Interviewer: The target is the Activator of Hsp90 ATPase homologue 1/2-like C-terminal domain-containing protein.

Its sequence: MSENHVARATVRIPAPAETVWDTLVDPEATWMMGARVSSTYVVGVPITFHGEWEGKPFEDHGEILEVDRPRRLHYTHYSPLSGQPDTPENYHHLTFTFEEHDGSTEVTLEQDGNGSPEEAEHATANWEQVLAALRDAVAPDAEAGSPT

The starting nanobody, numbered sequentially along the chain: QVQLVESGGGSVQAGGSLRLSCAASGYTLYIKAMGWFRQAPGKEREGVAALAIYDGSAYYADSVKGRFTVSLDNAKNTVYLQMNSLKPEDTALYYCAATFKKIDGLGPEEDYAYWGQGTQVTVSA

In silico complex, binder last:
């Protein structure tokens, strides 16, 4: 296996896992830092991430590898903007897990394929922001009164 | 979309210090590097310092080595340029830039997709 440093971020969301899942996969949601995420969420189909910067579209892509609603989602991600070849070693693997306790859900994101501890630290910090945005999308009334 | 906002510019006497900040927002997850460029009046924009976020390597122009230090705060998505022992020759408009490409040096400015508006640094004799 290539060298691998795993980024791991966690958030607790005051909602059932099914609600959190449905918000995450909603085609109108922009929880991924404003990018539009599109997939039919069937193992083997594409997942795409669309956005725009300075008026130019970008598209990142990957493949859905596991779907176990509402507990686990596993997919891959590659960005052509990286300038790296579109080959398997240049993909990240992303795994969302959802553990429900007493009507709240702990969401954990793991990203592999980081070539250094520094890359993993950067990804962790950014995924913490993404997970906070997911929480805000699921429970916006709670966000109005709470700091992160 | 990535947005970059520089701050911390100003006027200082030769020998003094300033710290520039560049806060990144938007689609920042896969930014691989951020850099500082500068443009003095009548001159072309030149690379000053760059940080490879993905591995922690830092690169500097020869004219600033030992005086300038680039660093990152991941929690704030903010890159800093600490400028010590400033000289009048450091007077310029300083720009922050970001790229999704891995770098192995200051890189040409064409590798950087995102740019801030610049912050002025003026060093008086």
């Amino acid at each position: 296996m290539s060298e691998n440093h795993v980024a791991r971020a966690t958030v607790r969301i005051p909602a059932p896992a099914e609600t959190v899942w449905d918000t995450l996969v909603d085609p109108e949601a922009t929880w991924m830092m404003g990018a539009r995420v599109s997939s039919t969420y069937v193992v083997g189909v594409p997942i795409t991430f669309h956005g725009e910067w300075e008026g130019k579209p970008f598209e990142d892509h990957g493949e859905i590898l596991e779907v176990d609603r509402p507990r686990r989602l596993h997919y891959t991600h590659y960005s052509p903007l990286s300038g790296q070849p579109d080959t398997p070693e240049n993909y990240h693997h992303l795994t969302f897990t959802f553990e429900e306790h007493d009507g709240s859900t702990e969401v954990t994101l793991e990203q592999d394929g980081n070539g250094s501890p520094e890359e993993a630290e950067h990804a962790t910090a950014n995924w913490e922001q993404v997970l906070a945005a997911l929480r805000d999308a699921v429970a916006p009334d709670a966000e109005a009164g709470s700091p992160t | 979309q990535v947005q970059l906002v520089e701050s911390g510019g100003g006027s200082v006497q030769a020998g003094g210090s300033l710290r520039l900040s560049c806060a990144a927002s938007g689609y920042t997850l896969y930014i691989k590097a951020m850099g500082w460029f500068r443009q003095a009046p009548g001159k072309e924009r030149e690379g000053v310092a760059a940080l490879a976020i993905y591995d922690g390597s830092a690169y500097y122009a020869d004219s600033v080595k030992g005086r300038f230090t680039v660093s990152l705060d991941n929690a704030k998505n903010t890159v800093y340029l600490q400028m010590n022992s400033l000289k009048p020759e450091d007077t310029a408009l300083y720009y922050c830039a970001a790229t999704f490409k891995k770098i192995d040096g200051l890189g040409p400015e064409e590798d950087y997709a995102y740019w801030g508006q610049g912050t002025q640094v003026t060093v008086s004799a």

Designer: None of these binders has been made or assayed, so every structure and binding effect is a prediction.

Interviewer: The first candidate has Y114→Q in the binder's CDR3. What happens?

Designer: The predicted effect is positive. The tyrosine rests against target W53, while glutamine touches both W53 and neighbouring E54. Binder V2 and F100 also come to lie against W53, and binder W115 gains a backbone hydrogen bond to E54. A slimmer polar side chain may let the nanobody settle closer around the target's tryptophan. This becomes the working design.

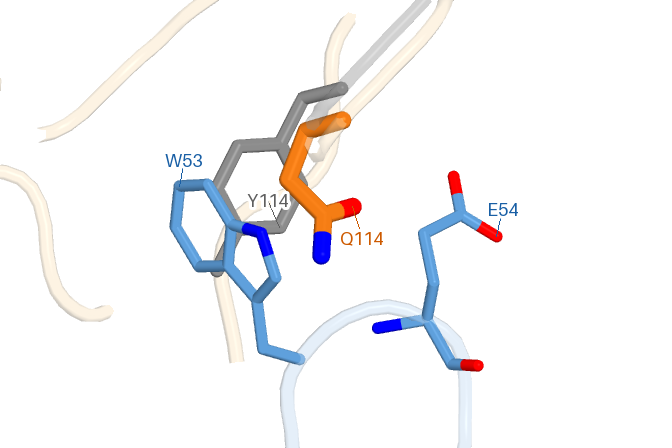
Binder Y114→Q is shown with the old side chain in gray, the new one in orange, and target W53 and E54 in blue. Dashes in these pictures mark polar contacts in a single prediction; only those that persist from model to model count as bonds in the text.

Interviewer: What about I53→V, in CDR2?

Designer: Its predicted effect is negative. Both side chains contact target H122, though valine, a carbon smaller, may cover it less well. Binder L29 also loses its contact with target M33. The working design keeps isoleucine.

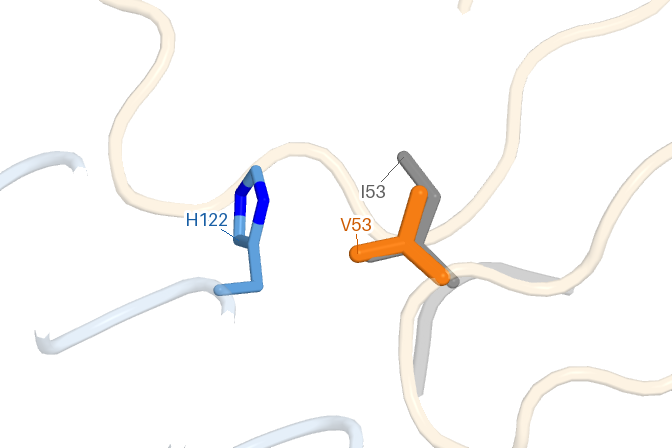
Binder I53→V is shown beside target H122.

Interviewer: How does G26→R in CDR1 fare?

Designer: The effect is predicted to be strongly negative. Glycine only grazes target M33, and with arginine the complex cannot be modelled reliably. A long, charged side chain may not fit here, or the loop may need glycine's backbone freedom.

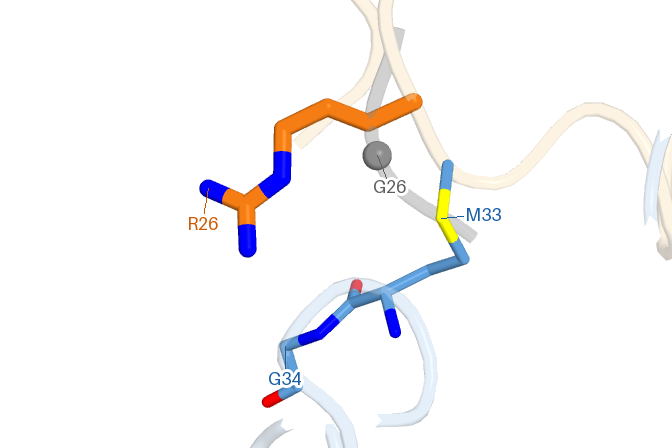
Binder G26→R is shown with target M33 and G34.

Interviewer: And L29→T in CDR1 together with I53→N in CDR2?

Designer: The pair has a large negative predicted effect. In the working design, L29 nestles among target M32, M33, A123, N126 and W127, while I53 leans on target H122. The candidate has no dependable pose. Both substitutions trade a hydrophobic side chain for a polar one, which plausibly costs packing, but their shares cannot be separated.

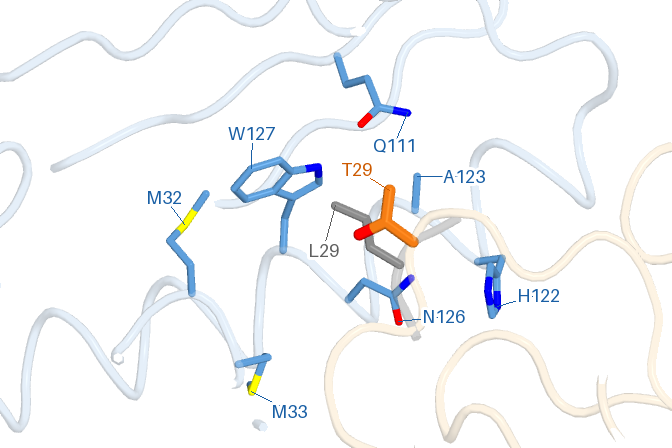
Binder L29→T is shown among target residues including M32, M33, A123, N126 and W127.

Interviewer: Back in CDR3, what does Q114→L do?

Designer: Here the prediction is negative. Leucine still meets target W53 but gives up glutamine's contact with E54. Farther away, binder Q1 leaves target E52, and binder T28 and L29 lose their backbone hydrogen bonds to target H122, although binder Y27 gains a backbone bond to target M33. Since neither tyrosine nor leucine engages E54, a flexible polar residue seems better suited beside that acid. Glutamine stays.

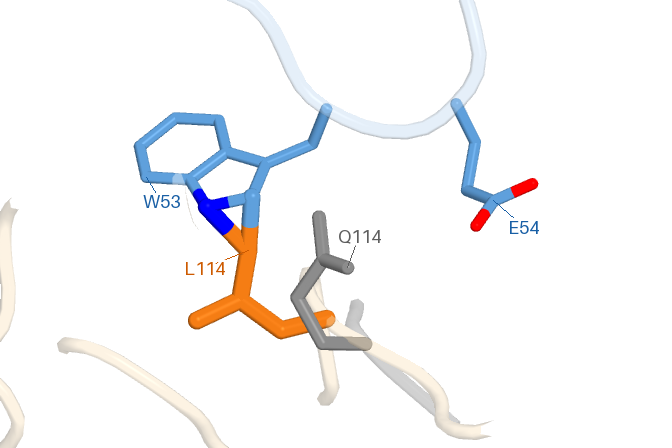
Binder Q114→L is shown with target W53 and E54.

Interviewer: What comes of K101→L, in the same loop?

Designer: A strongly negative effect is predicted. The lysine only brushes target L81, S82 and G83, yet the leucine candidate cannot be placed on the target with confidence. Such light contacts do not explain so large a change.

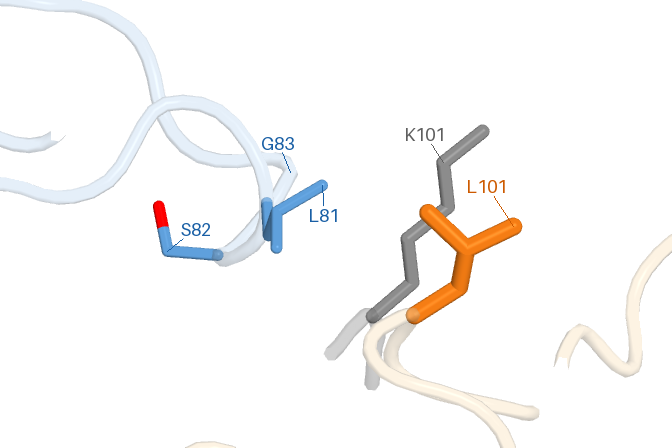
Binder K101→L is shown near target L81, S82 and G83.

Interviewer: What is the result of Y27→R in CDR1?

Designer: The predicted effect is negative, and large. The tyrosine lies against target M32, A35 and F58 and hydrogen-bonds to D60 and H77, so it serves both the greasy and polar parts of its site. Arginine could in principle pair with D60, but no reliable arrangement emerges. The site probably prefers an aromatic ring with a polar tip to a flexible cation.

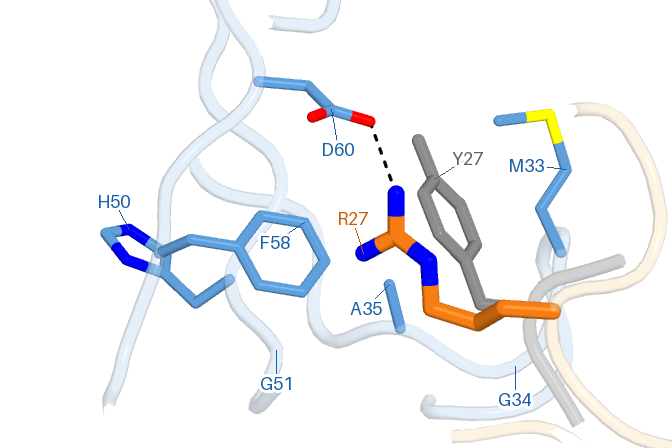
Binder Y27→R is shown with target residues including A35, F58 and D60.

Interviewer: How about A113→I in CDR3?

Designer: That gives a positive predicted effect. Alanine touches target W53 alone, whereas isoleucine spans W53 and L81. The added hydrophobic contact is the likely benefit, and it comes despite binder L29 slipping away from target M33. The working design now carries I113 and Q114.

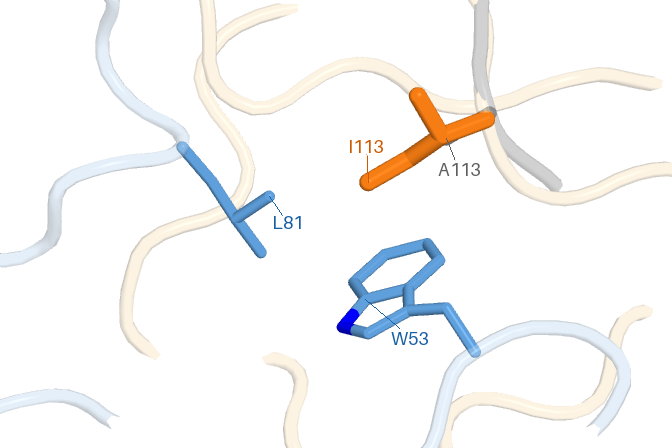
Binder A113→I is shown with target W53 and L81.

Interviewer: Another candidate pairs Y30→F in CDR1 with G56→F in CDR2. How does it compare?

Designer: Its predicted effect is strongly negative. Binder Y30 sits against target H77, H92 and Q111 and hydrogen-bonds to Q111, while G56 just skims target E118. No trustworthy pose results from the substitutions. Phenylalanine at 30 lacks the hydroxyl for hydrogen bonding, and at 56 it adds a bulky ring where there was no side chain. Either or both could be responsible.

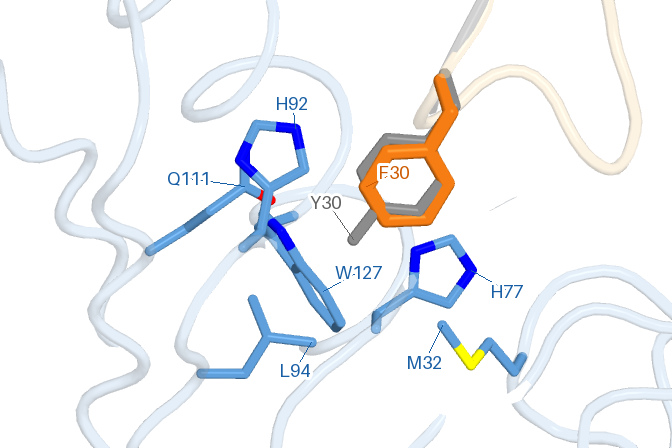
Binder Y30→F is shown among target residues including H77, H92 and Q111.

Interviewer: What does G26→N do in CDR1?

Designer: It has a large negative effect in the prediction. Asparagine adds only a faint touch on target G34 to glycine's glancing contact with M33. Binder Y27 and L29 lose target M32, L29 regains target M33, and binder Y30 stops packing against target Q111. Those shifts need not be the cause. With both arginine and asparagine faring badly, I infer that the loop needs glycine's small size or flexibility.

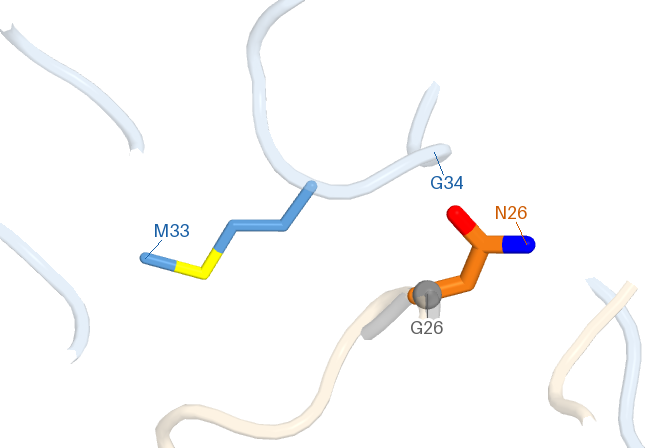
Binder G26→N is shown beside target M33 and G34.

Interviewer: What happens with Y54→F and D55→Y together in CDR2?

Designer: Their joint predicted effect is positive. Binder Y54 contacts target E119 and has a backbone hydrogen bond to S116. Phenylalanine keeps these, and adds packing on target G115 and a backbone-to-backbone bond with S116. At binder position 55, aspartate lightly touches target S116 and E118, and tyrosine only S116. Binder I53 gains a backbone bond to S116 too, and binder K32 gains a hydrogen bond to target H92.

Removing an acid near E118 may ease repulsion, or losing the hydroxyl at 54 may let the loop sit closer, but neither substitution is seen alone. The changes at target M32, M33 and Q111 that accompany G26→N also recur here, so by themselves they explain neither outcome. Both substitutions join the working design.

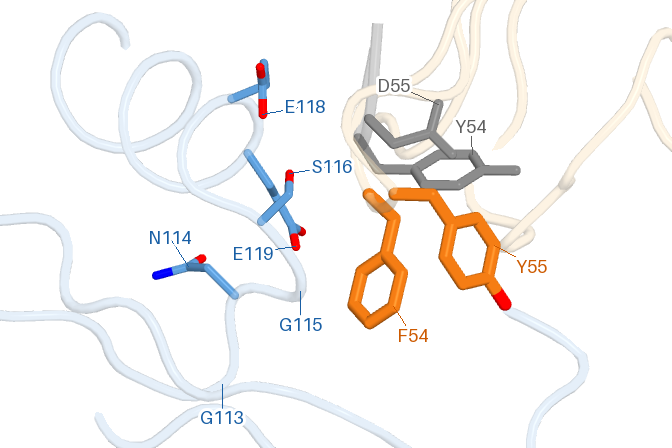
Binder Y54→F and D55→Y are shown with target residues including G115, S116, E118 and E119.

Interviewer: And I53→G, just beside them?

Designer: The prediction is strongly negative. Isoleucine now rests on target E119 and H122, with backbone hydrogen bonds to S116 and E119. With glycine, the binder's placement is uncertain. Glycine could still make backbone bonds, but it offers no side-chain packing and may loosen the loop. Taken with the valine result, this suggests that the position needs isoleucine's bulk.

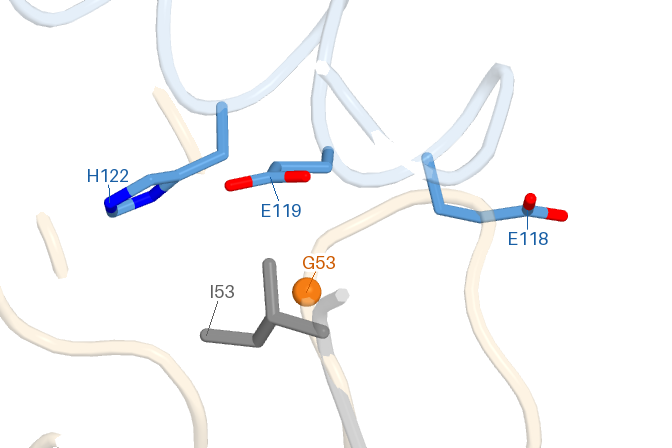
Binder I53→G, overlaid on the earlier design's pose, is shown with target E118, E119 and H122.

Interviewer: In CDR1, how does L29→Y turn out?

Designer: It brings a large negative predicted effect. Leucine fits among target M33, A123, N126 and W127, and its backbone bonds to target H122. The tyrosine candidate yields no convincing complex, perhaps because the long, rigid ring and its hydroxyl do not fit that hollow.

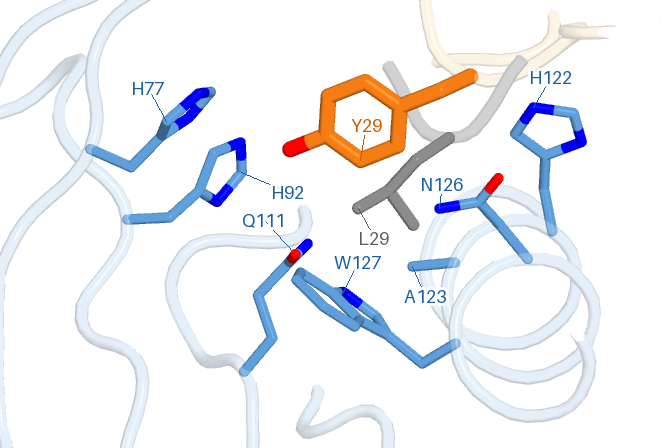
Binder L29→Y is shown among target residues including H122, A123, N126 and W127.

Interviewer: What about Y30→S with K32→H, also in CDR1?

Designer: Together their effect is predicted to be strongly negative. In the working design, Y30 lies against target H77 and H92 and bonds to Q111, while K32 hydrogen-bonds to target H92 and forms a salt bridge with E119. The new contacts cannot be modelled reliably. Serine lacks the ring and the reach, and histidine is shorter than lysine and mostly uncharged, so either could hurt.

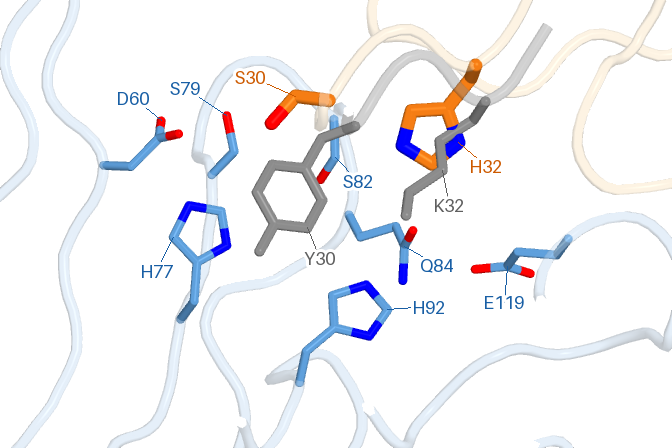
Binder Y30→S and K32→H are shown with target residues including H77, H92 and E119.

Interviewer: What is the prediction for L29→M?

Designer: The effect is strongly negative. Leucine's seat between target M33 and the helix bearing A123 and W127 gives way to an unresolved pose. Methionine is also hydrophobic and similar in volume, so greasiness alone seems insufficient. Leucine's compact, branched shape is probably what matters, which also fits the tyrosine result.

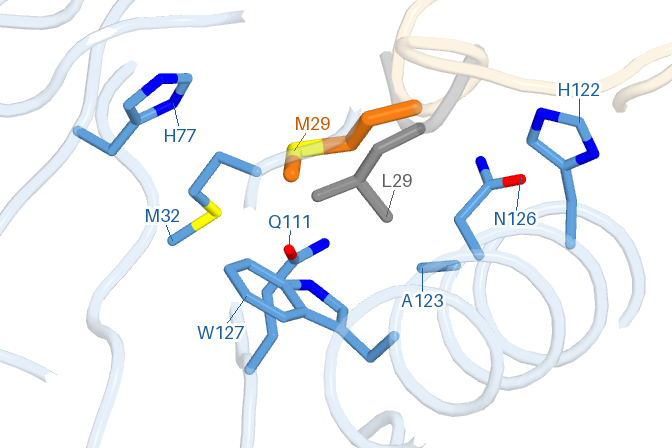
Binder L29→M is shown with target residues including M32, A123, N126 and W127.

Interviewer: How does T28→I combined with Y30→G fare in that loop?

Designer: The predicted effect is negative by a wide margin. Binder T28 hydrogen-bonds to target N126 and, through its backbone, to H122, while Y30 engages target H77, H92 and Q111. No secure placement is found for the candidate. Isoleucine removes a hydroxyl and glycine removes a whole aromatic side chain, but the loss cannot be assigned to either.

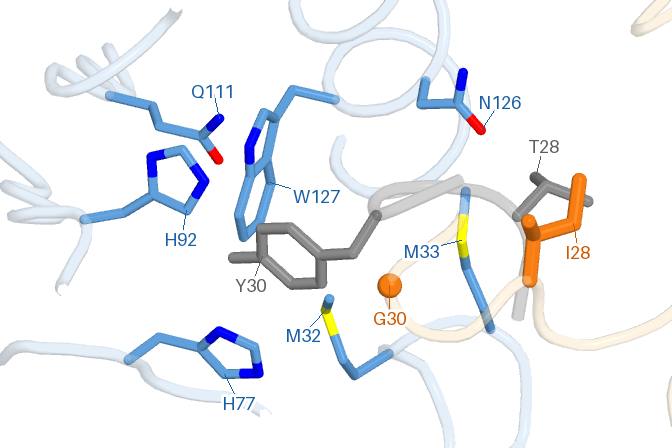
Binder T28→I and Y30→G, overlaid on the earlier design's pose, are shown with target residues including H77, H92, Q111 and N126.

Interviewer: Which design comes out best overall?

Designer: The one carrying Y54→F, D55→Y, A113→I and Y114→Q. Relative to the start, their predicted effect is strongly positive, and the interface is modelled with confidence.

Its sequence: QVQLVESGGGSVQAGGSLRLSCAASGYTLYIKAMGWFRQAPGKEREGVAALAIFYGSAYYADSVKGRFTVSLDNAKNTVYLQMNSLKPEDTALYYCAATFKKIDGLGPEEDYIQWGQGTQVTVSA

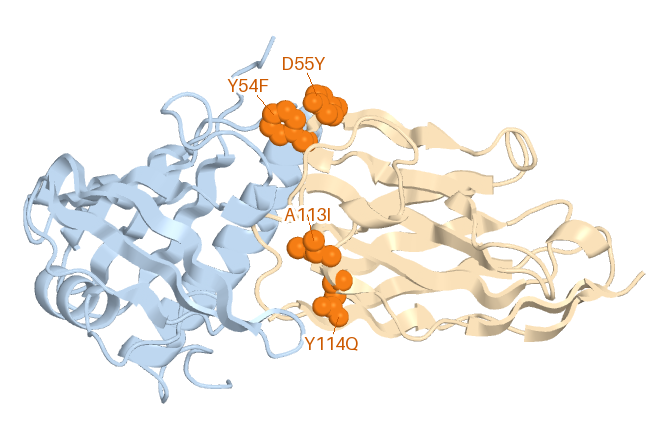
The final complex is shown with the target in pale blue, the binder in pale orange, and side chains that differ from the start as orange spheres.

Interviewer: What does this target want from a binder?

Designer: The predictions favor a closely fitted CDR1. That means glycine at 26, tyrosine at 27 for the mixed surface around target F58 and D60, and leucine at 29 beside target W127. They also support keeping binder T28, Y30 and K32 for polar bonds to target N126, Q111 and E119 respectively, although those positions change only in paired substitutions.

In CDR2, they favor isoleucine at 53 against target H122, and the F54 and Y55 pair, with the loop's backbone bonded to target S116 and E119. In CDR3, they favor isoleucine at 113 to bridge target W53 and L81, polar glutamine at 114 beside W53, and lysine over leucine at 101.

They argue against adding a side chain at binder position 26, putting arginine at 27, reshaping 29 or shrinking 53. The predicted gains come from refining CDR2 and CDR3 around an unchanged CDR1.